The target is a bacterial L-dopachrome isomerase.

Target sequence: MPMIRLQCPQEIPADVLAELSSLVAETIGKPEKYVMVVAEKADLMMSGIAGSAVYAEVKSLGGLNRVVNHELTMKICILLNDHLGIPADRIYVTFQSLVPDHWGWNGSTFG

Starting nanobody binder, numbered sequentially along the chain: QVQLVESGGGLVQAGGSLRLSCGASGTIARIYAQGWYRQASGKQRELVASINTFGHTFYADSVKGRFTISRDNAKNTVYLQMNSLKPEDTAVYYCKASLLYRRRFAGYWGQGTQVTVSS

Here is the predicted structure of the unmutated complex.
Amino acid sequence: MPMIRLQCPQEIPADVLAELSSLVAETIGKPEKYVMVVAEKADLMMSGIAGSAVYAEVKSLGGLNRVVNHELTMKICILLNDHLGIPADRIYVTFQSLVPDHWGWNGSTFG
Amino acid sequence: QVQLVESGGGLVQAGGSLRLSCGASGTIARIYAQGWYRQASGKQRELVASINTFGHTFYADSVKGRFTISRDNAKNTVYLQMNSLKPEDTAVYYCKASLLYRRRFAGYWGQGTQVTVSS
Repeated sequence: MPMIRLQCPQEIPADVLAELSSLVAETIGKPEKYVMVVAEKADLMMSGIAGSAVYAEVKSLGGLNRVVNHELTMKICILLNDHLGIPADRIYVTFQSLVPDHWGWNGSTFG
Repeated sequence: QVQLVESGGGLVQAGGSLRLSCGASGTIARIYAQGWYRQASGKQRELVASINTFGHTFYADSVKGRFTISRDNAKNTVYLQMNSLKPEDTAVYYCKASLLYRRRFAGYWGQGTQVTVSS
């Protein structure tokens, strides 16, 4: 069960969200039907400078490690820069592995 | 389309050094990362080192401080300098190029070069 949540001052187009869903599934190694992508418009200030930037959170029930997290960071930065022109040095990505007891779906946890 | 040609593998005694080379040709402008993976007999292929277009290198914990990845942009060639080699470094080493093309992530692999470290 992976998810990615992005906050960005500009609109993230639906086709970019679809590509984020696919790259998260492929890179973590989980079926895309289990992926959720959340996009939120937000005012961001990074290094004291407003404007083009992204904060992303990746959460998953397994499949996150040092190698995967590096690959996700590269792909997310490349995708957002290529499609939206967001500089890679203004993109933060954080990662959280969750245990089954800490992930609820359909009225229960996976624990 | 990207073609990758590896060289530099061979037999070396423990504590020795080797330098692997990977030349890239074809549609190389779309490459965002290049790296080295290895596969020991009976094991899964694992990332050893990579270098990306953002100027960052990445190393597996097992090779940090011993291996150095570098790129010669003029020759479109990526190198892996392997120092202080150990028998557990014995594997087939594969070069990989990673691309984003028409909104699809793709990888291209070399044919592999054998590295054998004798004790």

All structures and binding changes here are computed predictions, and none has been confirmed by measurement.

## Mutant 1

Hypothetically, would F58E/Y59H make the starting binder worse or better at binding?

Result: Much worse, by prediction. In the binder's CDR2, F58 packs against target R66, V67 and H70, and the Y59 backbone hydrogen-bonds to R66. The mutant cannot be placed reliably, so its contacts are unknown. Swapping a greasy ring for a charge is a plausible cause.

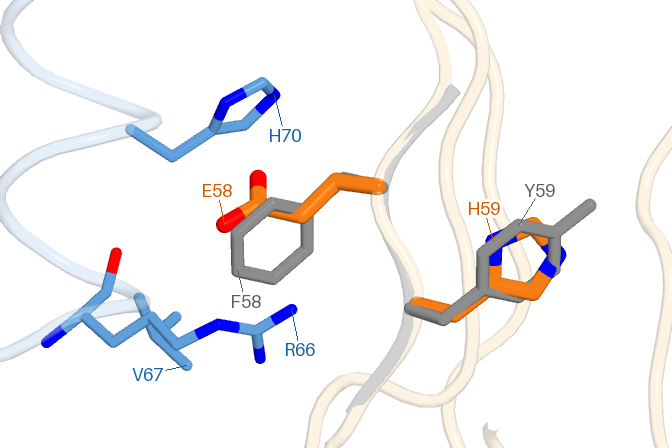
F58E/Y59H laid onto the earlier pose by target R66, V67 and H70, with old side chains gray, new ones orange and target residues blue. Each close-up shows one of several predicted models, with close polar atoms joined by dashes; the discussion ignores those that don't recur across predictions.

## Mutant 2

Does A33L/T53I/L100Y impair predicted binding?

Result: Yes, it does. Binder position 33 (CDR1) stays against target M74, and I53 (CDR2) meets target I78 more fully. Binder Y100 (CDR3) gives up target L79 but hydrogen-bonds to E19 and H83. These contacts do not explain the decline, and the starting design remains the current lead.

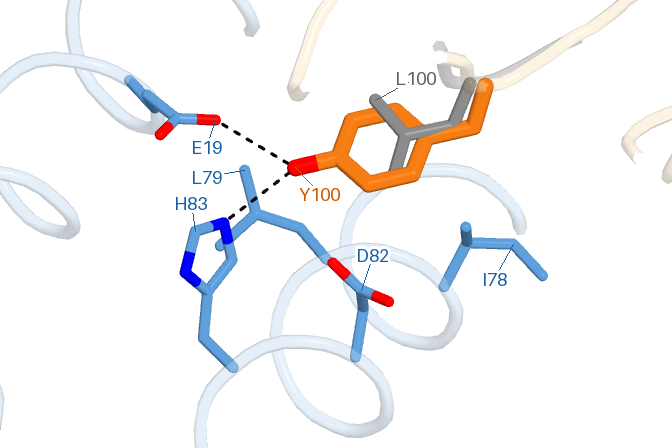
L100Y with target E19, I78, L79, D82 and H83.

## Mutant 3

Is L100W favourable or unfavourable for predicted binding?

Result: Favourable. Binder L100 rests on target I78, L79 and D82. Tryptophan keeps I78 and D82, while binder Y32 gains contact with target M74. The broad ring probably covers this helix surface better. This mutant becomes the current lead.

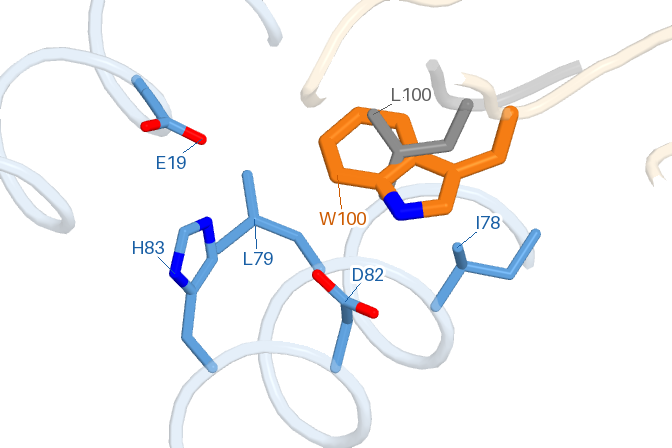
L100W with target E19, I78, L79, D82 and H83.

## Mutant 4

Would Y32R/T57I make the current lead worse or better?

Result: Predicted binding is much worse. In CDR1, binder Y32 hydrogen-bonds to target E71 and lies against M74 and I78. Arginine keeps only I78 and adds a salt bridge to target D82. Binder position 57 (CDR2) makes no lasting contact either way. Binder R103 and F105 also lose target H83 and L23, respectively, which may contribute.

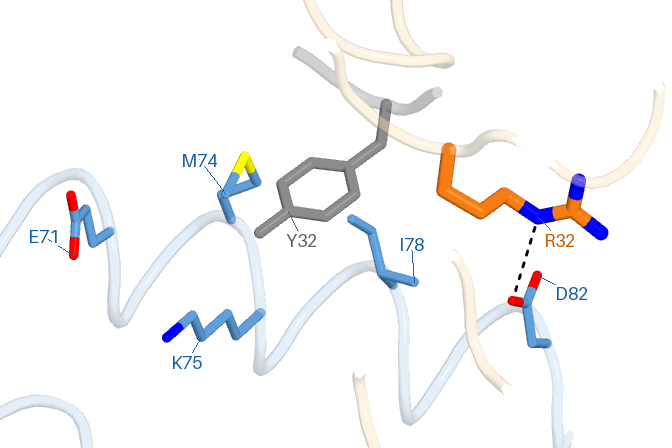
Y32R with target E71, M74, K75, I78 and D82.

## Mutant 5

Does F54Y/F58W impair binding?

Result: Yes, in the prediction. Both CDR2 rings keep their target partners: C77, I78 and A88 for position 54, and R66, V67 and H70 for 58. Binder A33 replaces Y32 against target M74. The added hydroxyl or bulk may fit less well, but the contacts offer no clear explanation.

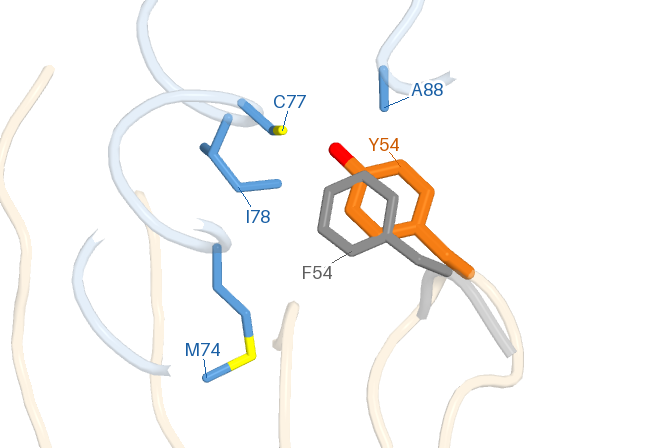
F54Y with target M74, C77, I78 and A88.

## Mutant 6

Is Y32R/T57I/A106T favourable or unfavourable?

Result: Unfavourable for predicted binding. Binder R32 again trades target E71 and M74 for a salt bridge to D82, while binder positions 57 and 106 (CDR3) stay off the target. The decline is smaller than in mutant 4, perhaps because binder R103 and F105 keep their contacts.

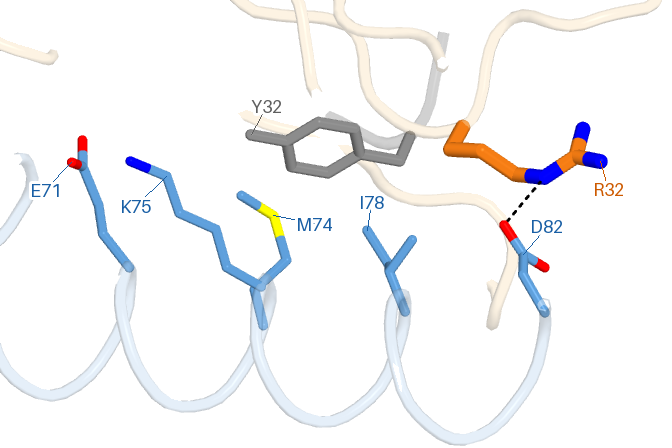
Y32R with target E71, M74, K75, I78 and D82.

## Mutant 7

Would Y32R/S98L make binding worse or better?

Result: Better, by prediction. Binder R32 now rests only on target I78. In CDR3, S98 has no lasting contact, whereas leucine grazes target M74 and K75. Binder A33 and F54 also gain M74. Nonpolar cover around that methionine may help, though neither mutation is tested alone. Both enter the current lead.

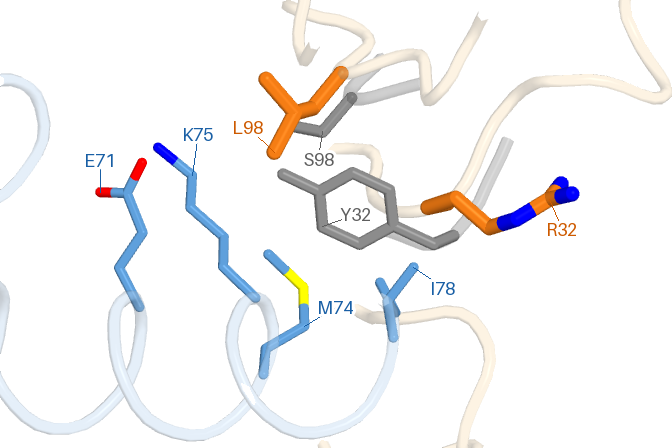
Y32R/S98L with target E71, M74, K75 and I78.

## Mutant 8

Does A33T/T53I impair binding?

Result: Yes, predicted binding falls sharply. Binder A33 sits against target M74, which threonine only brushes. Binder position 53 contacts target I78 before and after. A branched, polar side chain may suit position 33 poorly, although mutant 2 shares T53I and also declines.

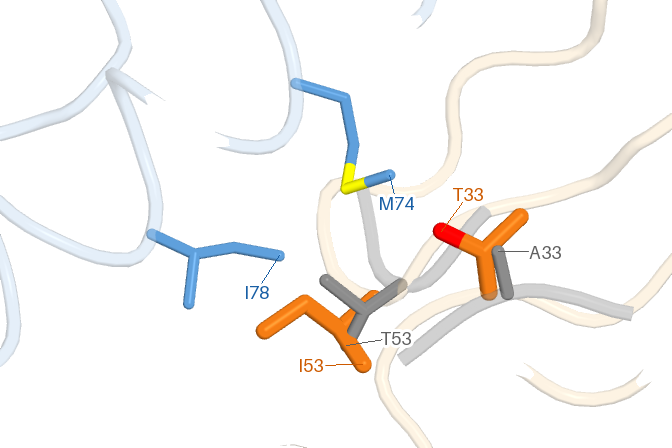
A33T/T53I with target M74 and I78.

## Mutant 9

Is F58Y/R103Y/F105L favourable or unfavourable?

Result: Strongly unfavourable, by prediction. Binder Y58 gains a hydrogen bond to target R66 but loses V67. In CDR3, replacing R103 removes salt bridges to target D15 and E19 and packing against H83, while L105 no longer reaches target L23. Lost charge pairing and nonpolar contact probably outweigh the gains, which include a salt bridge from binder R32 to target D82.

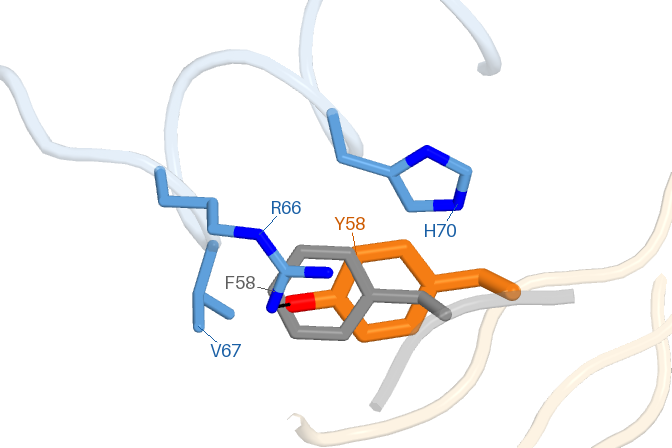
F58Y with target R66, V67 and H70.

## Mutant 10

Would H56G/T57I/W100Y make binding worse or better?

Result: Predicted binding is better. Binder position 56 (CDR2) stays off the target, and I57 grazes target H70. Binder Y100 loses tryptophan's contact with target L79 and hydrogen bond to D82, but still packs on I78 and D82 and hydrogen-bonds to E19 and H83. Those bonds may help, yet they also appear in mutant 2, so the credit is uncertain. All three mutations join the current lead.

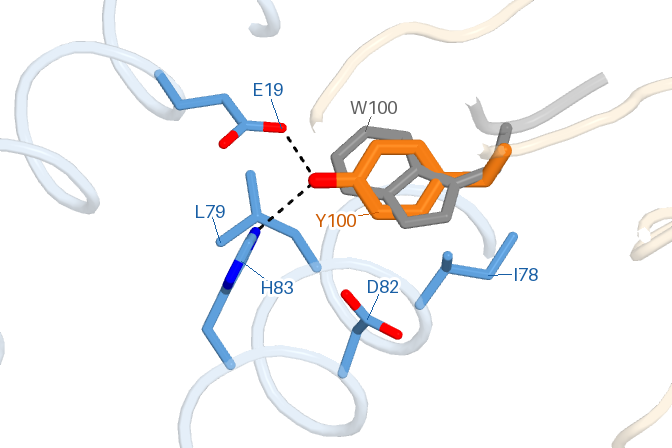
W100Y with target E19, I78, L79, D82 and H83.

## Mutant 11

Does R32M/Y100V impair binding?

Result: Yes, severely, in the prediction. Binder M32 keeps arginine's contact with target I78. Binder V100 only skims I78, losing the packing on target D82 and the hydrogen bonds to E19 and H83. Valine's short reach and lack of a hydroxyl are the likelier cause.

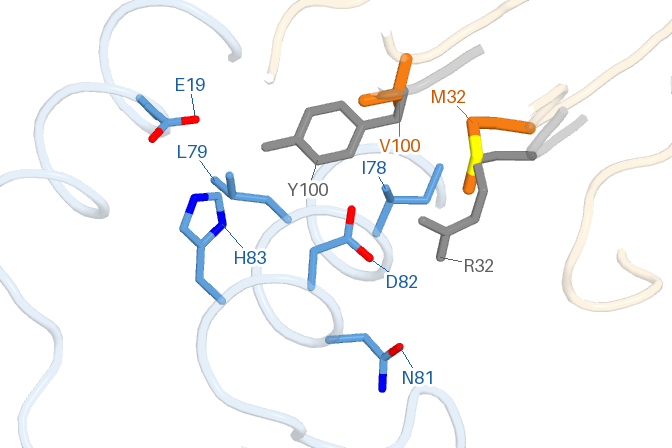
R32M/Y100V with target E19, I78, L79, N81, D82 and H83.

## Mutant 12

Is Y101V favourable or unfavourable?

Result: Neither; the predicted effect is about neutral. This CDR3 position has no lasting target contact with either side chain. Binder R103 gains a hydrogen bond to target H83 without evident benefit, and the current lead keeps Y101.

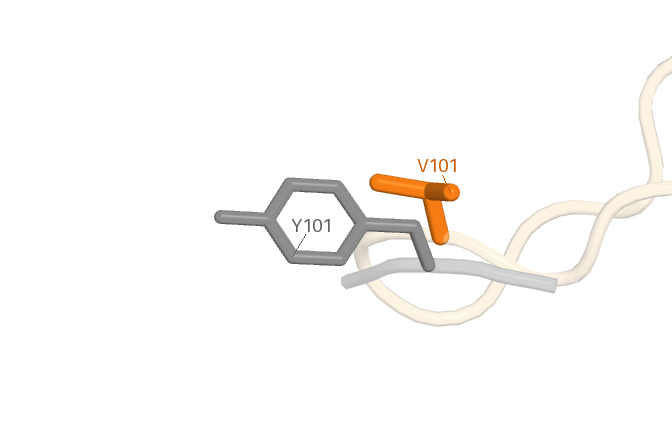
Y101V, with no target residue close enough to draw.

## Mutant 13

Would I57Q/Y100H/F105A make binding worse or better?

Result: Much worse, by prediction. Binder Q57 still grazes target H70. Binder H100 hydrogen-bonds to target D82 but loses E19, I78 and H83, and A105 abandons phenylalanine's contacts with target L23, K75 and I78. Binder L98 also leaves target M74 and K75, and R103 loses target D15. Shrinking both rings seems to loosen CDR3 as a whole.

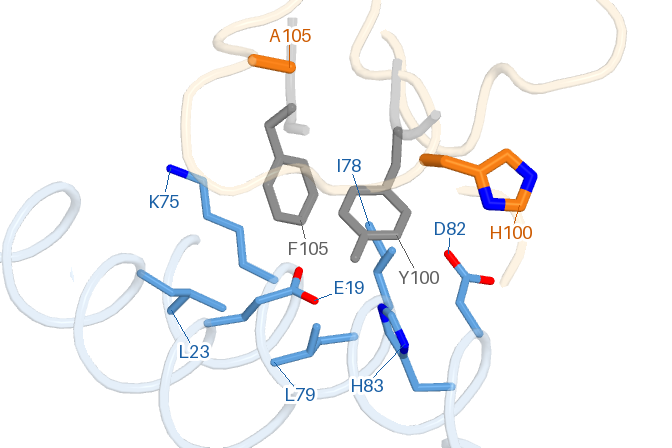
Y100H/F105A with target E19, L23, K75, I78, L79, D82 and H83.

## Mutant 14

Does Q34M impair binding?

Result: No, predicted binding is about the same. Neither side chain at this CDR1 position engages the target steadily, so greater hydrophobicity apparently buys nothing. The current lead keeps Q34.

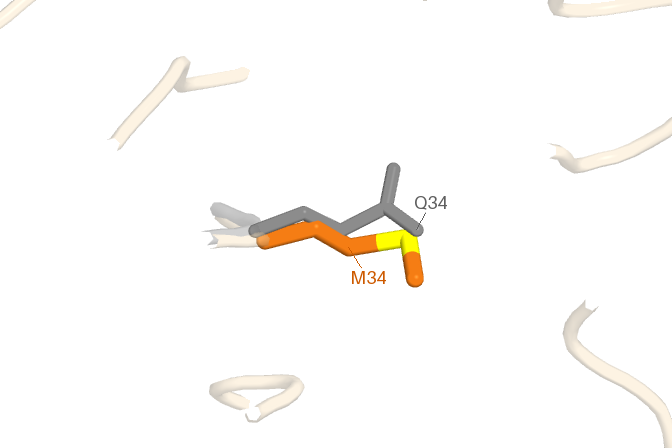
Q34M, with no target residue close enough to draw.

## Mutant 15

Is Y59K favourable or unfavourable?

Result: Neither, by prediction. Binder position 59 hydrogen-bonds to target R66 through its backbone, which lysine does just as tyrosine does. The current lead keeps Y59.

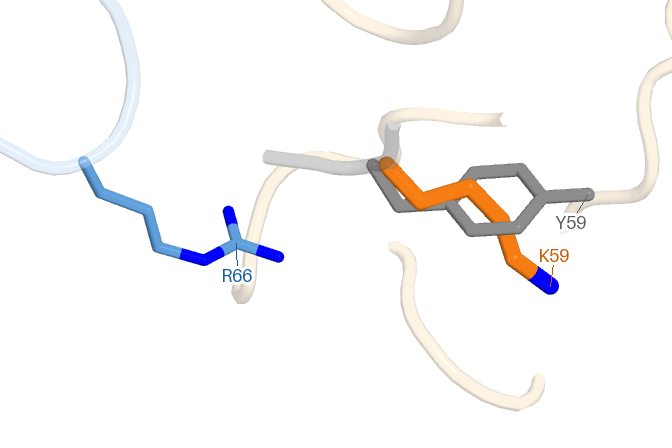
Y59K with target R66.

## Mutant 16

Would T53I make binding worse or better?

Result: Predicted binding hardly changes. In the current lead, neither side chain at binder position 53 has lasting target contact, and T53 stays. This points toward the position 33 mutations in mutants 2 and 8, although position 53 does touch the target in those designs.

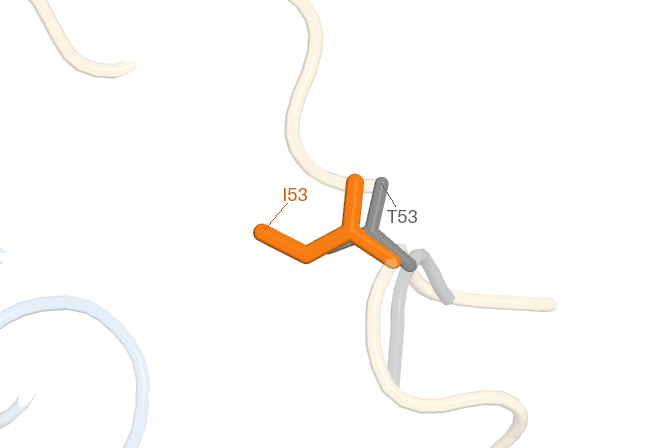
T53I, with no target residue close enough to draw.

## What the target wants

The best design is mutant 10, carrying Y32R/H56G/T57I/S98L/L100Y. It is predicted to bind far better than the start, with a confidently modelled interface.

Final sequence: QVQLVESGGGLVQAGGSLRLSCGASGTIARIRAQGWYRQASGKQRELVASINTFGGIFYADSVKGRFTISRDNAKNTVYLQMNSLKPEDTAVYYCKALLYYRRRFAGYWGQGTQVTVSS

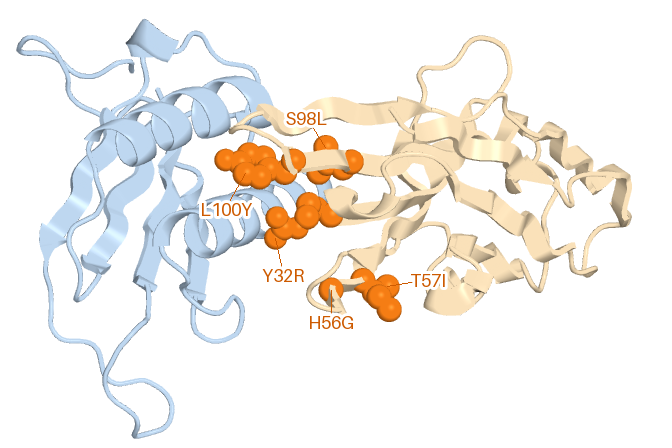
The final complex, with the target pale blue, the binder pale orange and side chains that differ from the start as orange spheres.

The predictions favour nonpolar cover of the target helix bearing M74 and I78. Binder A33, N52 and L98 surround M74, R32 rests on I78, and F54 spans target C77, I78, N81 and A88. Binder F58 covers target R66, V67 and H70, with the position 59 backbone and a salt bridge from framework D61 holding R66.

In the binder's CDR3, they favour a large aromatic at 100, where tyrosine reaches target E19 and H83. They also favour arginine at 103 for the acidic target D15 and E19, and phenylalanine at 105 for target L23, K75 and I78.

Binder positions 34, 53, 59 and 101 tolerate the substitutions tried. The predictions disfavour enlarging A33, replacing F54, F58 or R103, and shrinking Y100 or F105, though each of these warnings rests on combined mutations.